# Nanobody contacts on a YlmC/YmxH family sporulation protein

The starting nanobody covered a surface where the edge of a sheet meets a short aromatic-rich helix and the C-terminal helix, with lysines scattered around it. The target was a YlmC/YmxH family sporulation protein from Clostridia. All structures and binding effects described here were predicted by computation, not measured.

Target sequence: MEDEVLYSLNAIRNMEVIDISTGSKIGYVKDFKVDINTKKIVSIFLPSPVKSWFNKTDDIELAWDKIVKIGVDVLIVDASSIIEEFKENNV

Starting nanobody: QVQLVESGGGSVQAGGSLRLSCAASGSTFGPDAMGWYRQAPGKQRELVAAIGAFYLAEYADFVKGRFTISRDNAKNTVYLQMNSLKPEDTAVYYCKAGQYGPHYDDDGKFYWGQGTQVTVSS

Computed backbone of the complex, before any changes:
Amino acid sequence: MEDEVLYSLNAIRNMEVIDISTGSKIGYVKDFKVDINTKKIVSIFLPSPVKSWFNKTDDIELAWDKIVKIGVDVLIVDASSIIEEFKENNV
Amino acid sequence: QVQLVESGGGSVQAGGSLRLSCAASGSTFGPDAMGWYRQAPGKQRELVAAIGAFYLAEYADFVKGRFTISRDNAKNTVYLQMNSLKPEDTAVYYCKAGQYGPHYDDDGKFYWGQGTQVTVSS
Repeated sequence: MEDEVLYSLNAIRNMEVIDISTGSKIGYVKDFKVDINTKKIVSIFLPSPVKSWFNKTDDIELAWDKIVKIGVDVLIVDASSIIEEFKENNV
Repeated sequence: QVQLVESGGGSVQAGGSLRLSCAASGSTFGPDAMGWYRQAPGKQRELVAAIGAFYLAEYADFVKGRFTISRDNAKNTVYLQMNSLKPEDTAVYYCKAGQYGPHYDDDGKFYWGQGTQVTVSS
């Protein structure tokens, strides 16, 4: 199916983001970071609902090369490094 | 649609410890965030701690490192380890779970447990 090879950025923002290492939904894409010189997407931003509950606004940034698969309804990512960092810092 | 089952409350002496649990059911991927609020008699419900799907945890300032929140995504369960308990920690503790849709422009769906009593005596 030709449409499944090409996606709009808004279509990606409607996908559930699933971390491959845990199998868990980690949110939705809020925004994209673009390198102006290369005109390429370099990362995605995901909000942290926990920070929102405490009236904070820091988004989580995940490099574009951590995307494992762009499916029809789900975006599969490898967030393992970020998750390990958070687990270590919560102790 | 998400149901929360709390356990682990009870009575302890000051300086003691309790571990609260909250299991979430009724969702394929589990809640995006889970956390604990508390309400003492005559006071407003206040946020104690929360943890997200990335395992990022945040705590209220009054916790002062005495409480630790953790999450087991395989069980959709959140835990609150409460150490060095004080009489002022006496309250009903409520589990909260949040699920969000795309763009985060929609109202999130929030779910509350029925509460579990924690009593800390002098």

Numbering runs sequentially along each chain, with no antibody scheme. Mutated positions always belong to the binder, and the parent sequence means the best design at that point.

## 1. Positions 55 and 56

Y to Q at position 55 and L to E at position 56, both in CDR2, were predicted to be advantageous. Q55 kept the tyrosine's contacts with target I83, K87 and N90. E56 left target K51, stayed against F86 and hydrogen-bonded to S48, suggesting that this site suits a polar tip. The pair became the parent sequence.

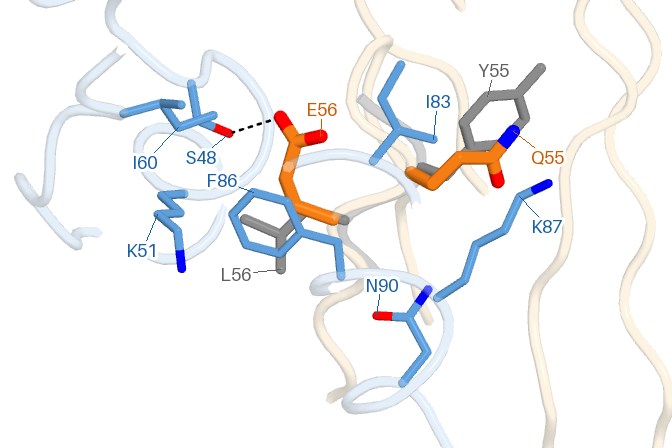
Mutations at 55 and 56 near target S48, I83, F86 and K87, with old side chains gray, new ones orange and target residues blue. The close-ups each come from a single predicted structure, whose polar contacts are dashed; the text counts only contacts that most of the models share.

## 2. Positions 58, 98, 100 and 110

E to W at position 58, G to L at 98, Y to D at 100 and F to M at 110 came out far behind in the prediction. No reliable binding geometry emerged. The mutations removed salt bridges to target K51 and K56 and aromatic partners of P49 and W53, any of which may have mattered.

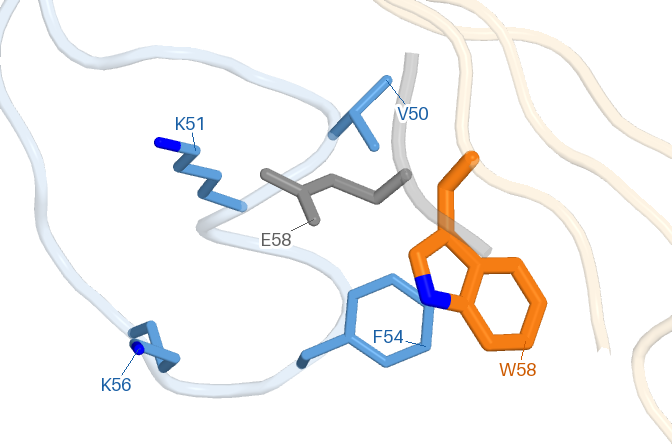
E to W at position 58, with target V50, K51, F54 and K56.

## 3. Positions 52 and 54

Within CDR2, G to F at position 52 and F to I at 54 were predicted to be very damaging. F52 gained packing against target I26, P49 and I60, while I54 lost L46 and I82. Binder A53 and A57 also lost packing, so the loop may have accommodated the pair poorly.

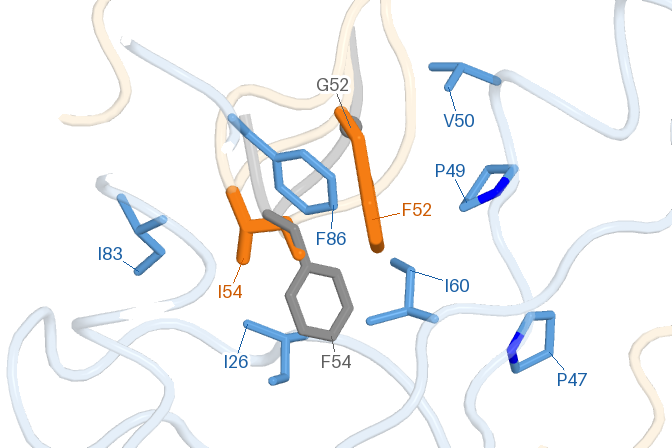
Mutations at 52 and 54 beside target I26, P49, I60 and F86.

## 4. Positions 52 and 56

G to D at position 52 with E to K at 56 fell far behind in the prediction. D52 put a charge against nonpolar target P49 and V50, probably at a desolvation cost. K56 bridged to target D58, but lost the S48 hydrogen bond and sat near the like-charged target K51.

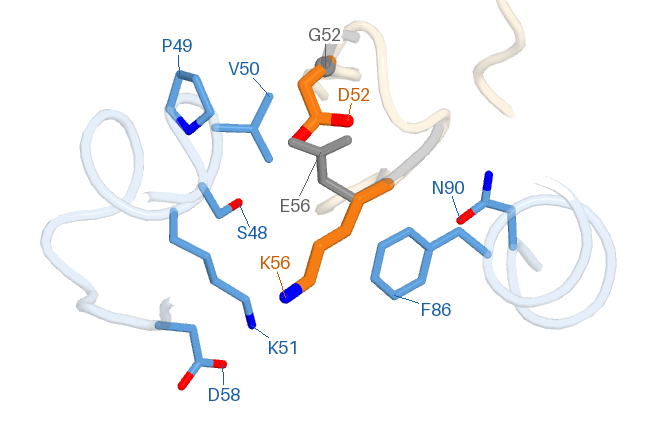
Mutations at 52 and 56 among target S48, P49, V50, K51 and D58.

## 5. Positions 59 and 101

Y to M at position 59 and G to H at 101 were predicted to be strongly damaging. Neither position had much target contact before or after. However, binder Y104 lost its hold on target Y28 and P47, perhaps because CDR3 needed glycine's flexibility.

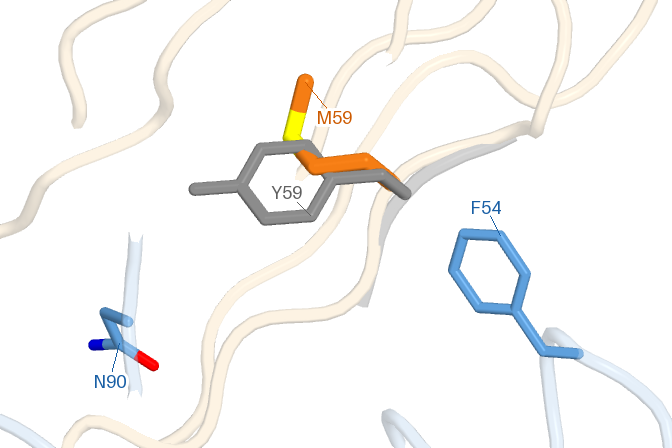
Y to M at position 59, with target F54 and N90.

## 6. Positions 58 and 104

The variant with E to Q at position 58 and Y to I at 104 came out behind in the prediction. Neutral Q58 lost the salt bridges to target K51 and K56. I104 retained target P47 and P49 but lost G27 and Y28, including a backbone hydrogen bond. Either loss could explain the result.

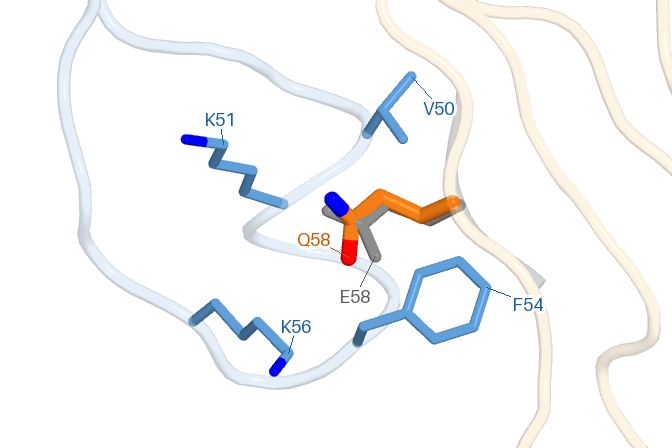
E to Q at position 58 near target K51, F54 and K56.

## 7. Positions 53, 54, 57 and 58

A to V at position 53, F to I at 54, A to S at 57 and E to D at 58 together came out ahead in the prediction. V53 still touched target I26, I54 packed against I26, I60, I83 and F86, and the shorter D58 preserved the lysine salt bridges. S57 hydrogen-bonded to target N90, now joined by binder Y59 and the I69 backbone. That network may have helped, though no mutation was isolated. This became the parent sequence.

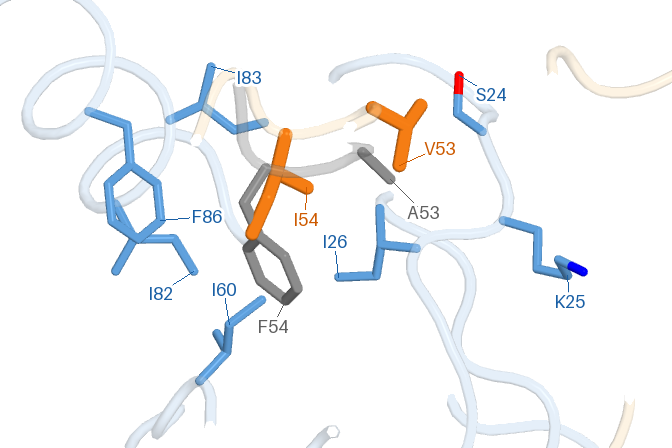
Mutations at 53 and 54 with target I26, I60, I83 and F86.

## 8. Positions 55, 57, 103 and 104

Q to D at position 55, S to L at 57, H to E at 103 and Y to V at 104 were predicted to be severely damaging. The variant could not be placed with confidence. The replaced residues had hydrogen-bonded to target N90, R13, N14 and Y28, so both CDR2 and CDR3 may have been loosened.

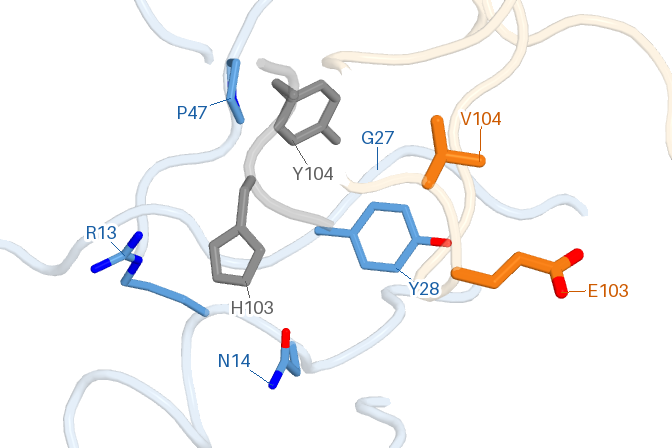
Mutations at 103 and 104, overlaid on the earlier design's pose, near target R13, N14 and Y28.

## 9. Positions 32 and 33

In CDR1, D to N at position 32 and A to L at 33 were predicted to be tolerated. N32 gave up the salt bridge to target K25, while L33 extended its packing from W53 to P49 and V50. The effects may have cancelled, or both been small. The parent sequence was kept.

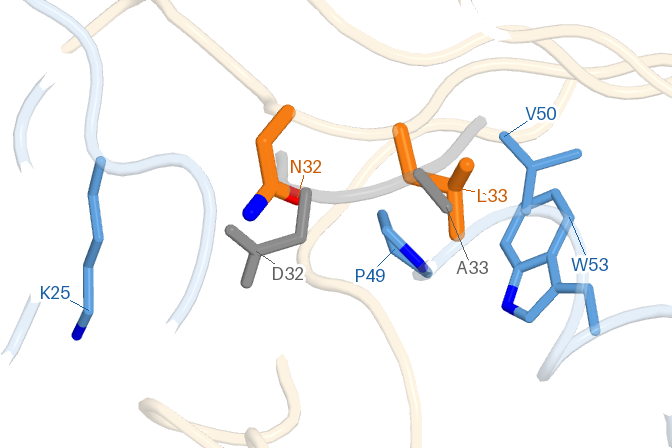
Mutations at 32 and 33 with target K25, P49, V50 and W53.

## 10. Positions 34, 51, 100 and 101

M to F at position 34, I to T at 51, Y to F at 100 and G to N at 101 landed far behind in the prediction. No dependable pose was found. Only Y100 had made substantial contact, with target K25, P49 and W53. Positions 34 and 51 usually face a nanobody's core, so disturbed folding was also plausible.

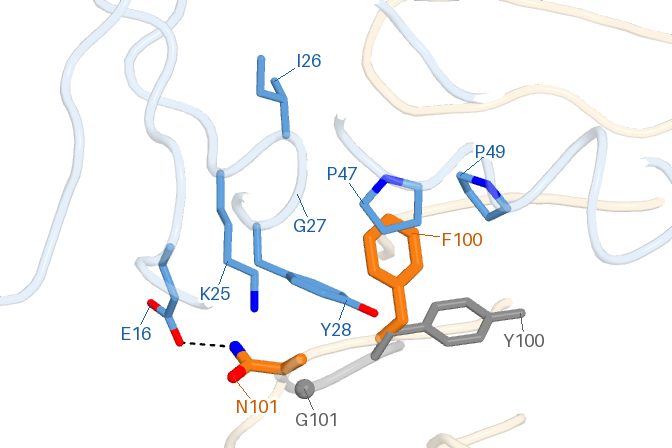
Mutations at 100 and 101 near target K25, Y28 and P49.

## 11. Positions 97 and 102

A to L at position 97 and P to T at 102 were predicted to be highly damaging. P102 had rested on target Y28, and neither replacement held a stable contact. Contacts with target K25, I83 and N90 also disappeared, suggesting that a reshaped CDR3 shifted the binder.

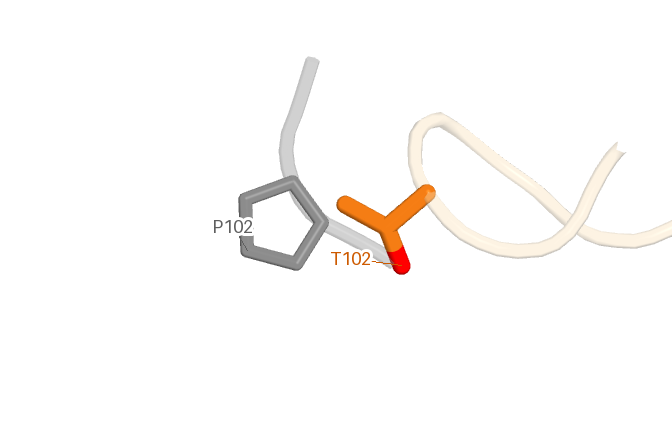
P to T at position 102, with the old binder overlaid on the new pose and no target residue close enough to show.

## 12. Positions 55 and 57

With Q to H at position 55 and S to G at 57, the design came out far behind in the prediction. H55 moved from target I83 and K87 to S48 and I60. Positions 57 and 59 lost their hydrogen bonds to target N90, and I54 left F86. CDR2 appeared to lose its grip on the C-terminal helix.

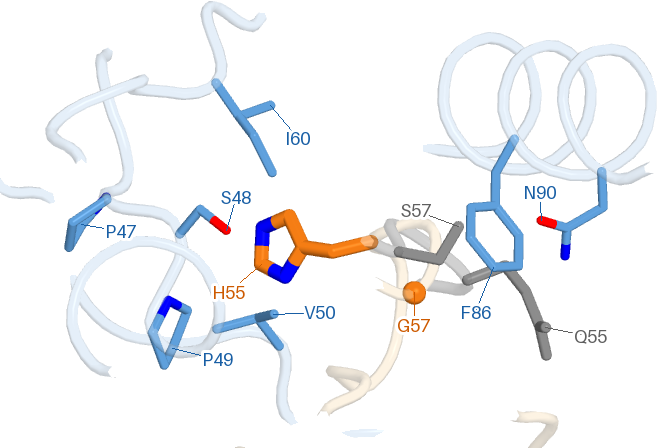
Mutations at 55 and 57 with target S48, I60, F86 and N90.

## 13. Positions 29, 50, 51 and 54

F to N at position 29, A to V at 50, I to Y at 51 and I to Y at 54 were predicted to be very damaging. N29 lost target K25, while V50 added target F54. Y54 hydrogen-bonded to target D19 and T22 but left I60, and binder Q55 left I83 and K87. The added bulk may have displaced CDR2.

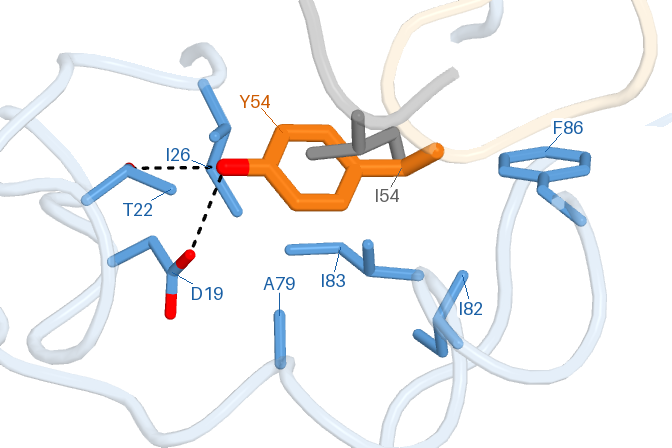
I to Y at position 54 among target D19, T22, I26 and F86.

## 14. Positions 50 and 98

A to L at position 50 and G to R at 98 finished far behind in the prediction. L50 added target F54, and R98 packed against W53 and hydrogen-bonded to the S52 backbone. Meanwhile, binder L47 lost W53 and the salt bridges to target K25 and K51 broke, consistent with crowding around the short helix.

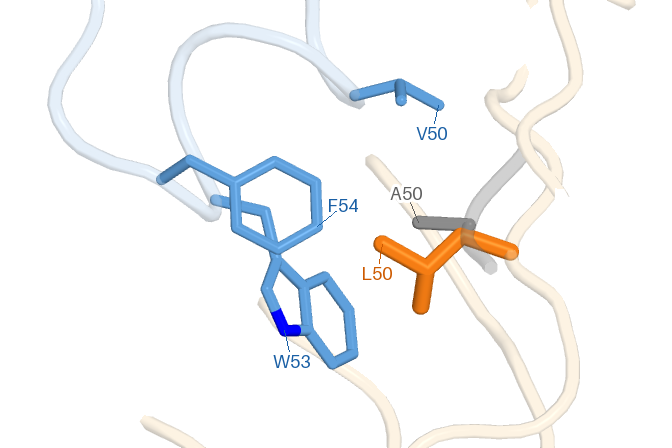
A to L at position 50 against target V50, W53 and F54.

## 15. Positions 59 and 110

Y to S at position 59 and F to V at 110 were predicted to be tolerated. S59 lost the hydrogen bond to target N90 and V110 lost W53, while the binder Q55 backbone regained N90. Neither aromatic seemed essential, but the parent sequence stayed.

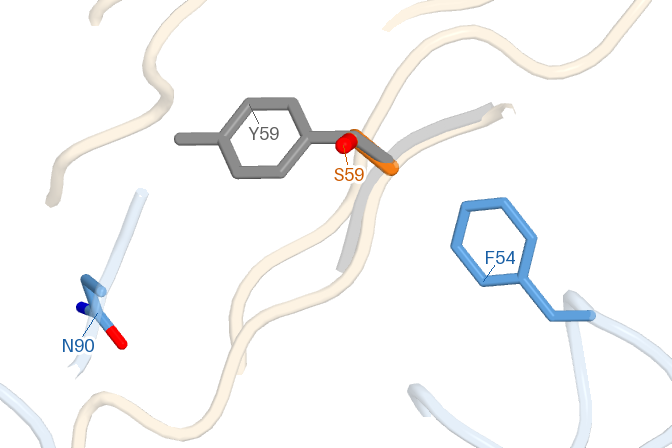
Y to S at position 59, with target F54 and N90.

## 16. Positions 32 and 54

D to K at position 32 with I to G at 54 was predicted to be severely damaging. The complex had no convincing arrangement. K32 reversed the charge that had paired with target K25, and G54 removed the side chain filling the patch around I26, I60, I83 and F86.

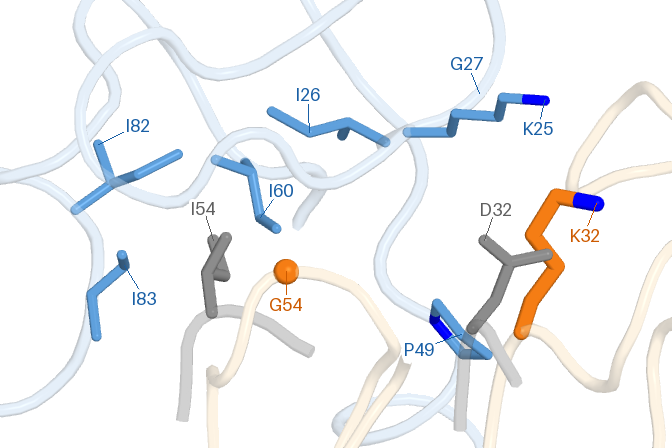
Mutations at 32 and 54 near target K25, I26, I60 and I83.

## 17. Positions 52 and 100

G to F at position 52 and Y to F at 100 came out ahead in the prediction and were kept. F52 packed against target I26, P49 and I60, and binder E56 regained S48. F100 retained target P49 without the hydrogen bonds to K25 and W53, and binder D32 lost its salt bridge. F52 and I54 had fared badly in trial 3 with similar packing, so their value apparently depended on the surrounding sequence.

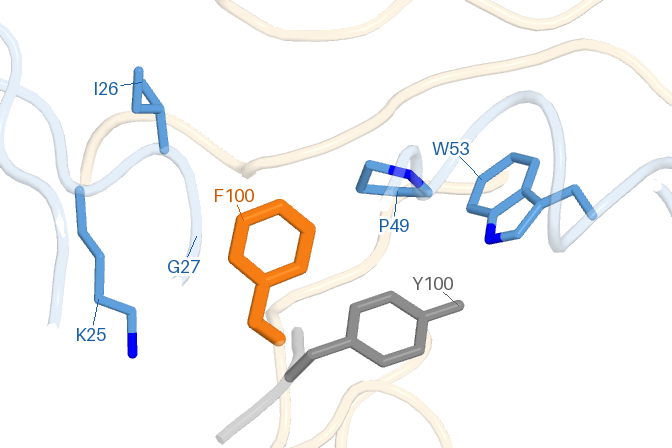
Y to F at position 100 with target K25, P49 and W53.

## What the predictions favor

The best design combined trials 1, 7 and 17. It came out far ahead of the start in the prediction, with a confidently modelled interface.

Final nanobody: QVQLVESGGGSVQAGGSLRLSCAASGSTFGPDAMGWYRQAPGKQRELVAAIFVIQESDYADFVKGRFTISRDNAKNTVYLQMNSLKPEDTAVYYCKAGQFGPHYDDDGKFYWGQGTQVTVSS

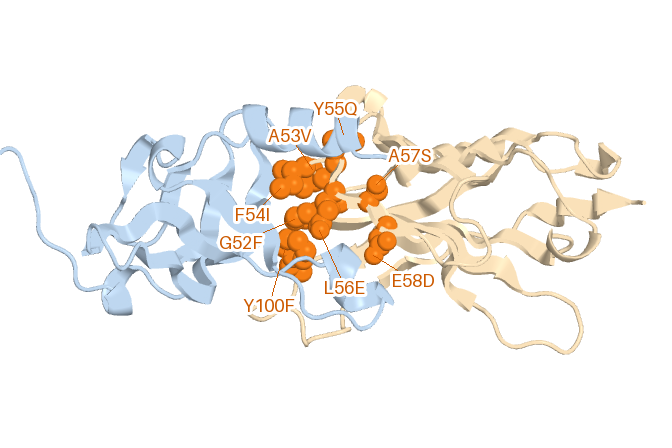
The final complex, with the target pale blue, the binder pale orange and side chains changed from the start as orange spheres.

The predictions favored an interface carried largely by CDR2. Hydrophobic binder F52 and I54 covered target I26, P49, I60, I83 and F86. Around them, Q55 lay along the C-terminal helix, E56 and S57 hydrogen-bonded to target S48 and N90, and an acid at 58 paired with target K51 and K56. Binder L47 and a small A50 accommodated target W53, while aromatics at 100 and 104 covered target P49 and Y28.

The predictions disfavored variants that enlarged positions 50 or 98, put a charge at 52 or lysine at 56, emptied 54, removed the acid at 58, or replaced G101 or P102. Each came with other mutations, so these cautions remain inferences. Extra contacts alone were a poor guide, since predicted gains also seemed to depend on how the whole loop sat.